User: The target is a Trm112 family protein from Gammaproteobacteria. The site is mostly loops, with acidic side chains scattered among small and hydrophobic ones. How can a nanobody satisfy those charges while fitting closely against the rest?

Target: MDRKLLEILRCPITKQPLKLLDSTHLETLNRLISEGEMCWADGTAVTEPITEALVTDNQTTIYEVEDGIPVMLEDRSLAADLIFSQ

Starting nanobody: QVQLQESGGGLVQAGGSLRLSCAASGRSFSLYIIGWFRQAPGKEREFVTAINRIGTNTNYADSVKGRFTISRDNAKNTAYLQMNSLKPEDTAVYYCAGGHAPAFTNDNKYKYWGQGTQVTVSS

In silico complex, binder last:
Amino acid sequence: MDRKLLEILRCPITKQPLKLLDSTHLETLNRLISEGEMCWADGTAVTEPITEALVTDNQTTIYEVEDGIPVMLEDRSLAADLIFSQ
Amino acid sequence: QVQLQESGGGLVQAGGSLRLSCAASGRSFSLYIIGWFRQAPGKEREFVTAINRIGTNTNYADSVKGRFTISRDNAKNTAYLQMNSLKPEDTAVYYCAGGHAPAFTNDNKYKYWGQGTQVTVSS
Repeated sequence: MDRKLLEILRCPITKQPLKLLDSTHLETLNRLISEGEMCWADGTAVTEPITEALVTDNQTTIYEVEDGIPVMLEDRSLAADLIFSQ
Repeated sequence: QVQLQESGGGLVQAGGSLRLSCAASGRSFSLYIIGWFRQAPGKEREFVTAINRIGTNTNYADSVKGRFTISRDNAKNTAYLQMNSLKPEDTAVYYCAGGHAPAFTNDNKYKYWGQGTQVTVSS
């Protein structure tokens, strides 16, 4: 992920700044994906592991980074609730 | 965590209309899929309808399709259930539920539940 791009990225919904999701929380997210407990905002299941992600500073919303490119779409967002409750 | 509260229930004549509300507090409403379930006396709780986090996809039980409409207003932390053409068999306690998982119709995938609101449809 390009570091200078990260400095200017904002959540398209809340305009919150974003930071990289750390490896511990990424592991929790991928466990939940493997258990069938995660869906995209449009309600479709997340079926593949996520290798890089961003999270809003207020820890509510997660966006996937695909091949270094952040997917900053509301319907491709994930709720962060379950991964920060533990 | 999130707390959910239903309102708008009551007594209505068959053929009438009623609007239920589900208000959230504690966490952002946009984090949750919202479902409505109902339970009549002596029956198991059944799925009524659900709406995804952003309001673009909905699912309805066959028994209510065409008569009920779910919607949400994330800015107001509220979801709505518009119930038209009500029948006596719609009499039940109606529950609002919040969840994260993709199986909209499965009640064990919803972690947060309201206390319920009574809807009674007289013939």

Model: Every structure and binding outcome here comes from computation, and none from measurement. Numbering is sequential along each chain, with no antibody scheme.

In CDR1, the nanobody's R27 forms a salt bridge with target D81, and L31 rests against T60 and A79. In CDR2, N52, R53 and I54 meet the target's A41–D42 loop. In CDR3, H100 contacts target D81 and L82, P102 and F104 lie along the C39–A45 stretch, and K109 pairs with E37. Mutations are always in the nanobody, and each design is compared with the template, the best so far.

User: What happens with R27N, N52L, A101Y and P102L?

Model: This design is a poorer predicted binder, with no reliable pose. N27 lacks the charge that pairs with target D81, and L52 cannot make asparagine's hydrogen bond to the D42 backbone. Both CDR3 mutations add bulk near target C39. Any of these could contribute.

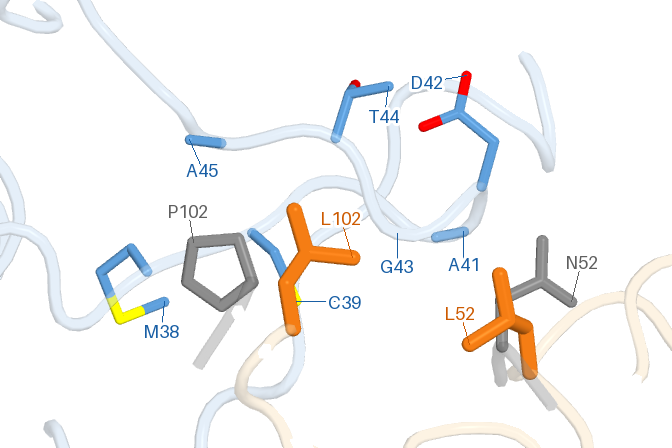
P102L and N52L near target C39, D42 and A45, with old side chains gray, new ones orange and target residues blue. Only one of the repeated predictions is pictured each time, with dashes for its possible hydrogen bonds; the text follows the consensus of the predictions, so the two can differ.

User: What about R27G, N52R and R53K?

Model: They are expected to hurt greatly, and the placement becomes uncertain. Glycine removes the side chain that reaches target D81. R53 normally lies against A41 and A79 and hydrogen-bonds to the S77 backbone; lysine keeps its charge but may not reproduce that fit.

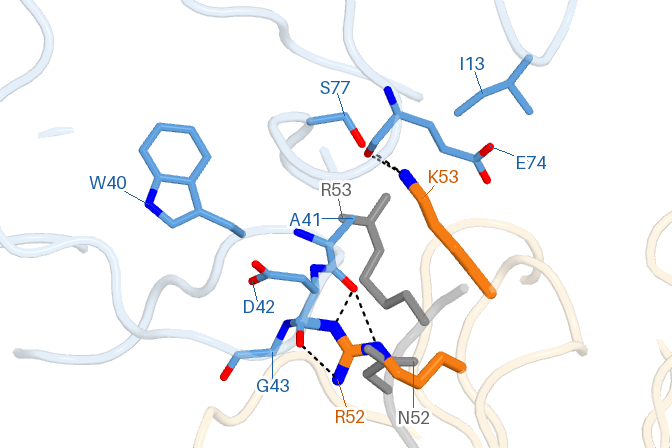
R53K and N52R near target A41, D42 and S77.

User: And N52R with I54L, H100K and F104Y?

Model: The result is a far poorer predicted binder that finds no dependable pose. Added positive charge looks suited to an acidic site, but N52 bonds to the backbone of target D42, and H100 offers a ring to L82 while hydrogen-bonding to D81. Long, flexible side chains may fit these places badly.

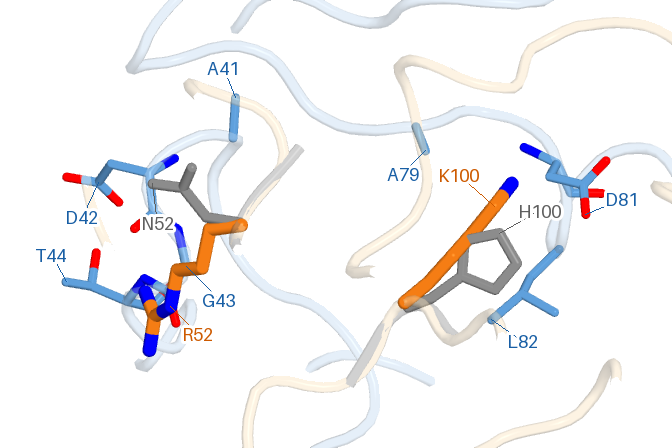
H100K and N52R, overlaid on the template's pose, near target D42, D81 and L82.

User: How do R27K, I54T, H100G and F104M fare?

Model: These are expected to hurt severely, leaving the pose unresolved. Glycine removes the ring beside target D81 and L82, threonine offers A41 less hydrophobic surface, and methionine replaces the aromatic contact with G43. The losses may add up.

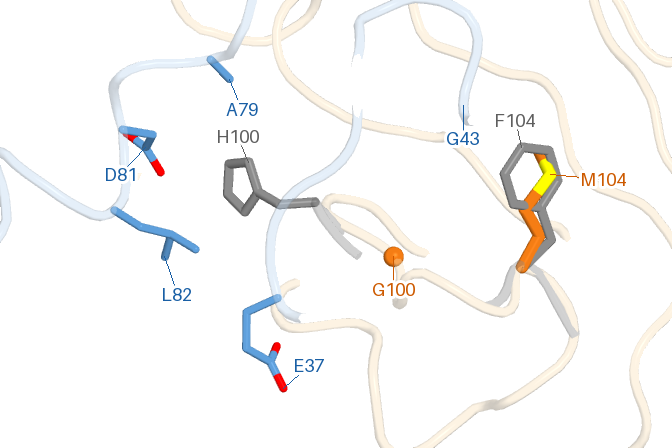
H100G and F104M, overlaid on the template's pose, near target G43, D81 and L82.

User: What do A101S, N108S and K111H do?

Model: They give a far better predicted binder, which becomes the template. K111 only grazes target L82, whereas H111 settles against it, plausibly because a ring suits leucine better than a charged chain does. S101 stays in marginal contact, and position 108 has no lasting contact before or after.

Elsewhere, the nanobody's N57 gains a hydrogen bond to the target's D42 backbone and P102 extends onto G36 and E37, while F104 leaves G43. The gain cannot be assigned to one mutation.

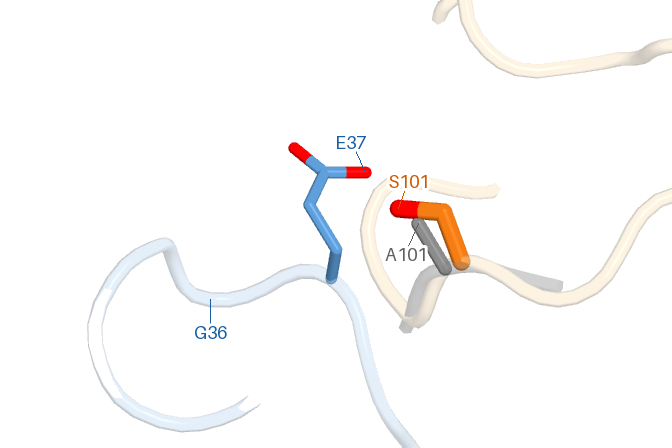
A101S beside target G36 and E37.

User: On that template, what about R27K, N52Y and S101D?

Model: This is a much poorer predicted binder, without a clear pose. D101 puts a negative charge near target E37, tyrosine may crowd the D42 backbone, and lysine may pair with D81 less well than the longer arginine.

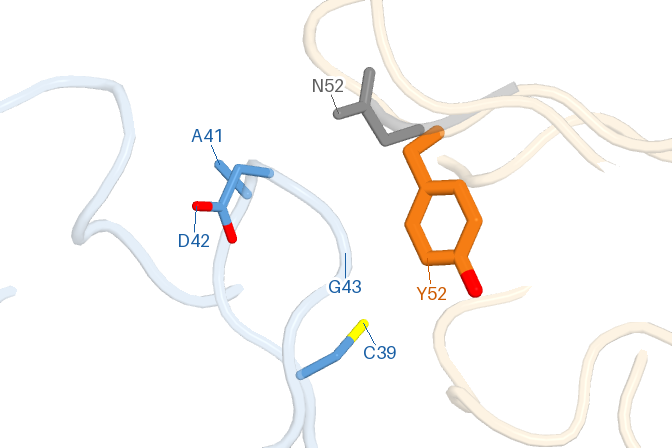
N52Y near target A41, D42 and G43.

User: And L31E, I54Y and H111T?

Model: Together they are expected to hurt a great deal, and no trustworthy pose emerges. Glutamate replaces a hydrophobic contact with target T60, tyrosine enlarges the side chain lying among A41, D42, E74 and D75, and threonine removes the ring against L82.

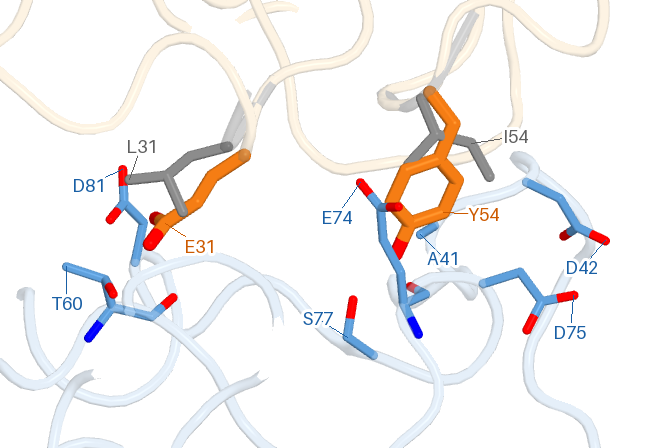
I54Y and L31E, overlaid on the template's pose, near target A41, T60 and E74.

User: What comes of L31N, R53S, P102I and K109R?

Model: A far poorer predicted binder, its position uncertain. Serine is probably too short to replace R53's reach to target S77 and A79. P102 touches target G36 through C39 and also A45, and isoleucine gives up the rigid ring that may shape CDR3 for this surface.

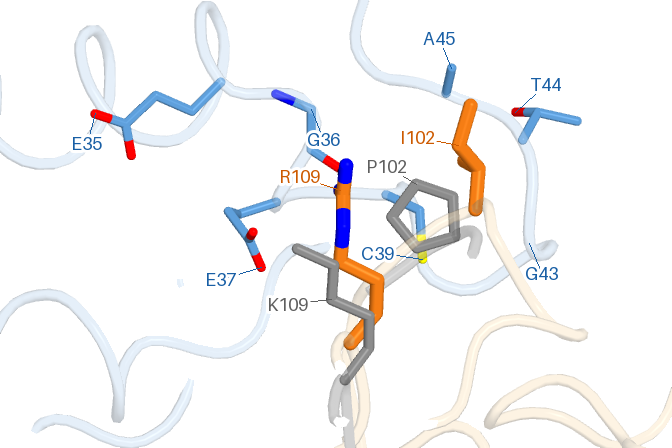
P102I and K109R near target E37, C39 and A45.

User: How about L31R, I54L and K109R?

Model: They are expected to hurt badly, with no settled pose. R31 brings charge to leucine's place against target T60. The others are conservative, keeping a hydrophobic group by A41 and a positive charge for E37, though their shapes differ. R31 is a plausible cause, but it is not isolated.

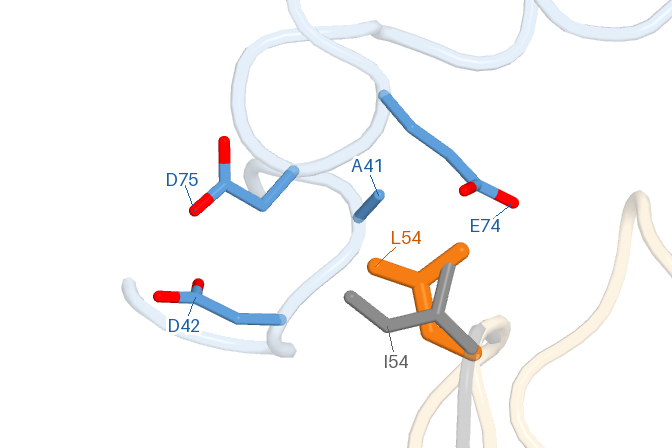
I54L near target A41, D42, E74 and D75.

User: What about S101D, P102E, H111D and Y112G?

Model: The design is a much poorer predicted binder and cannot be placed reliably. It brings carboxylates toward an already acidic surface, near target E37 and beside L82, next to D81, so repulsion is a reasonable inference. It also loses the rings of P102, H111 and Y112.

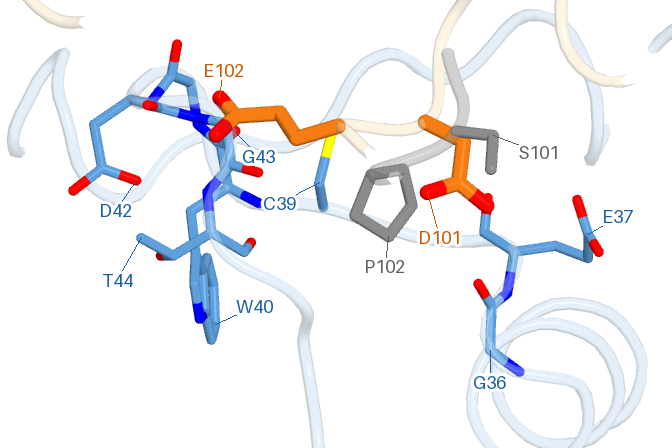
P102E and S101D, overlaid on the template's pose, near target G36, E37 and C39.

User: And F29L, I33V, N57T and D107E?

Model: These are expected to help, and this design becomes the template. Positions 29 and 107 make no lasting target contact, V33 draws back from target C39, and T57 loses the hydrogen bond to D42, so the mutated residues' contacts don't explain the gain.

The interface shifts around them. The nanobody's H100 gains a backbone hydrogen bond with target C39, R27 reaches T60 and F104 returns to G43, while R53 leaves A79 and I54 leaves E74 and D75. Smaller side chains may let the loops settle differently.

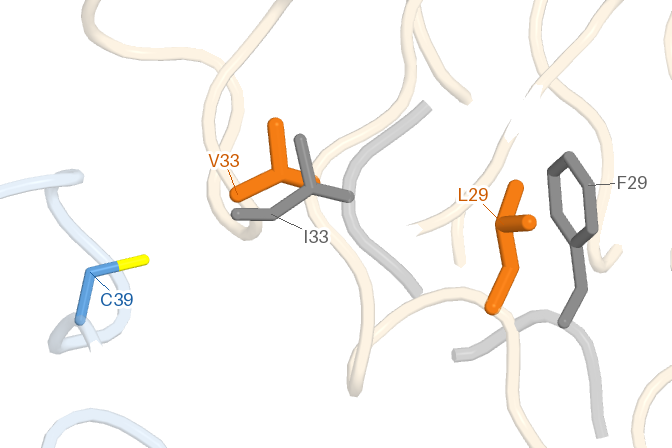
I33V and F29L, with target C39.

User: From there, what do I54L, A103K and N106D do?

Model: They make a poorer predicted binder, though it keeps a pose. L54 retains the backbone hydrogen bond with target A41 and adds contact with D75, K103 gains a salt bridge to E37, and D106 stays clear of the target. The nanobody's L31 loses A79, but the contacts don't clearly explain the decline. An extra salt bridge is no guarantee of improvement.

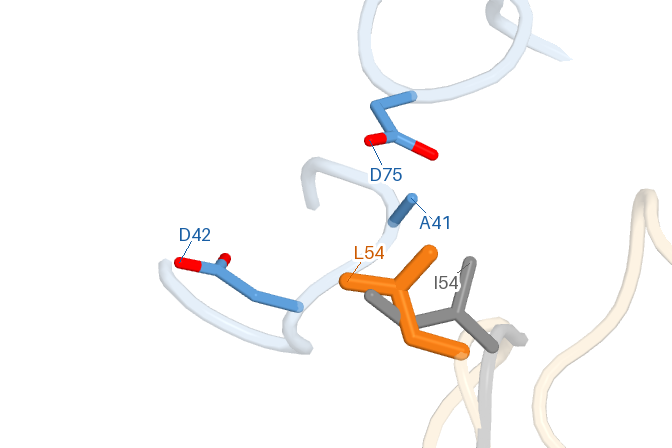
I54L beside target A41, D42 and D75.

User: What about I54M, T57L, H100F and S101L?

Model: This set is expected to hurt. Side-chain contact spreads: M54 reaches target E74 and D75, F100 adds A79, and L101 lies against E37, M38 and C39. But the backbone hydrogen bonds from positions 53 and 54 to target A41 disappear, as does the one from position 100 to C39. The larger side chains may hold the backbones apart.

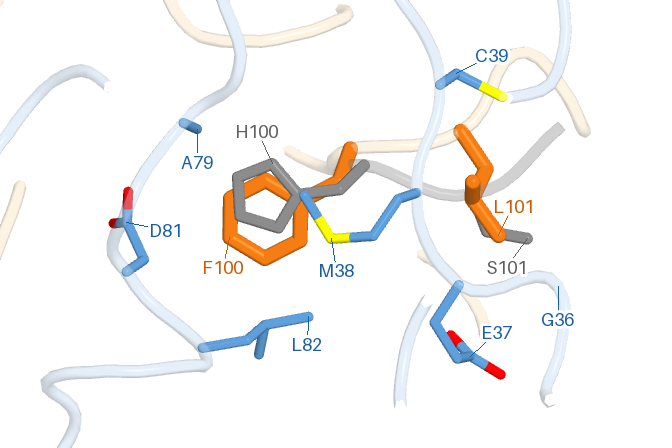
H100F and S101L near target E37, C39, D81 and L82.

User: How do R27K, I54R and T56Q turn out?

Model: They yield a far poorer predicted binder with no convincing pose. Despite the acids nearby, arginine may suit target A41 less well than compact isoleucine. K27 may also disturb the contacts with T60 and D81, while T56 only brushes D42 to begin with.

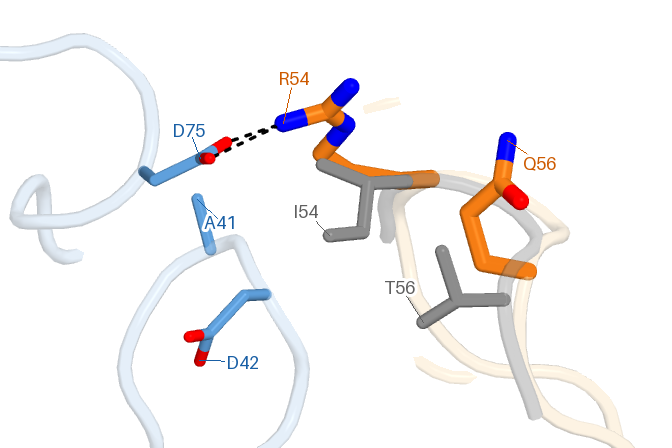
I54R and T56Q near target A41, D42 and D75.

User: And L31T, Y32E and T57S?

Model: These are expected to hurt sharply, and the pose is lost. Y32 lies against target D81 and hydrogen-bonds to it, so glutamate would replace a donor with a like charge. Threonine also shortens the hydrophobic reach toward A79.

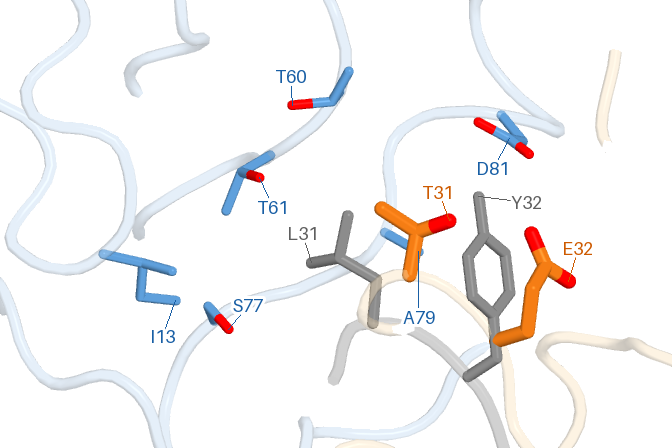
L31T and Y32E near target T60, A79 and D81.

User: What happens with S28R, L31Y and I54F?

Model: That design is a much poorer predicted binder, with no well-defined placement. Aromatic rings may be too large where L31 meets target A79 and I54 meets A41. Arginine adds more bulk where S28 skims I13.

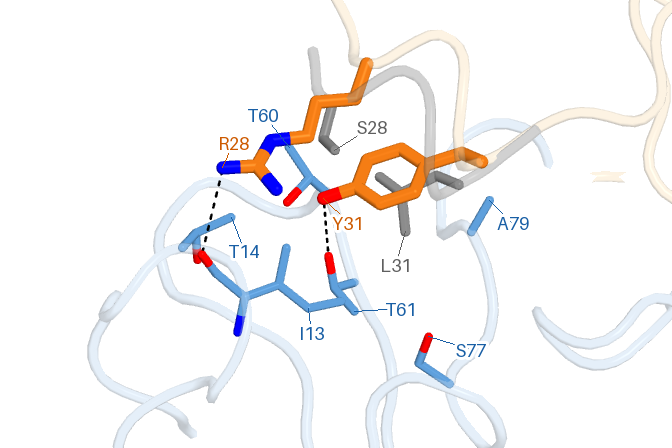
L31Y and S28R near target I13, T60 and A79.

User: What about S28G, S30K and N52Q?

Model: They are expected to hurt considerably, again leaving the pose in doubt. S30 hydrogen-bonds to target E74, and lysine may overshoot despite its complementary charge. Glutamine keeps N52's amide, but its extra carbon could misalign the bond to the D42 backbone.

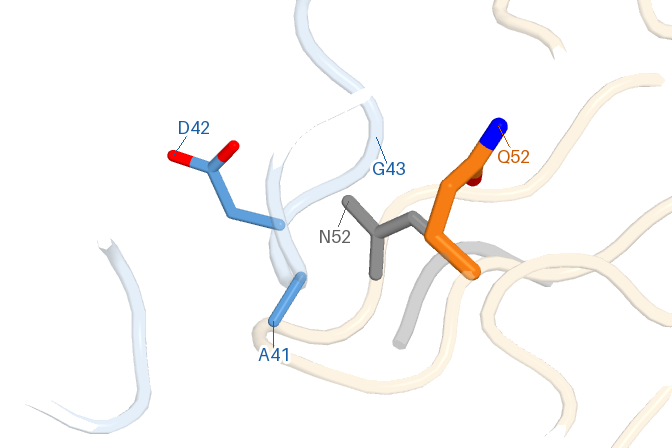
N52Q beside target A41, D42 and G43.

User: Which design is best overall?

Model: The one carrying F29L, I33V, N57T, A101S, D107E, N108S and K111H. It is a far better predicted binder than the start, although its modelled interface is only moderately certain.

Sequence: QVQLQESGGGLVQAGGSLRLSCAASGRSLSLYVIGWFRQAPGKEREFVTAINRIGTTTNYADSVKGRFTISRDNAKNTAYLQMNSLKPEDTAVYYCAGGHSPAFTNESKYHYWGQGTQVTVSS

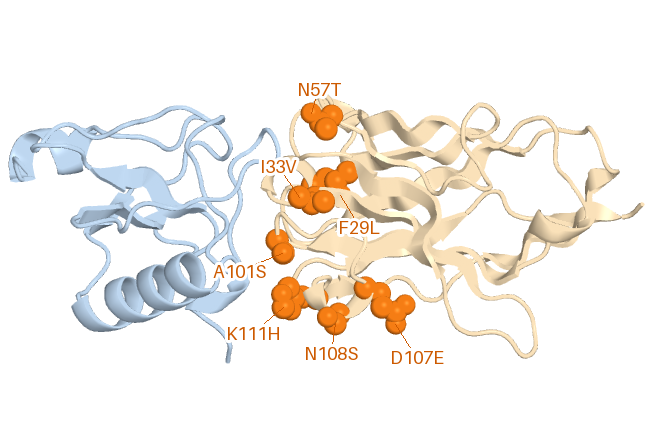
The final complex, with the target pale blue, the nanobody pale orange and side chains that differ from the start as orange spheres.

User: What does this target want from a binder?

Model: The predictions favor close backbone pairing with the target's C39–D42 loop, through nanobody positions 53, 54 and 100. Around it they favor a short amide at 52, arginine at 53 for target S77, isoleucine at 54, proline at 102 against C39 and A45, and phenylalanine at 104 over G43.

For the target's acids, they favor well-placed partners: the nanobody's R27, Y32 and Y112 for D81, S30 for E74, and K109 for E37. Leucine at 31 suits target A79, and histidines at 100 and 111 suit L82.

They disfavor new acids facing this surface, extra bulk at 31, 52, 54 or 101, and positive charge added without regard to fit. Since the mutations all come in groups, each of these preferences is an inference.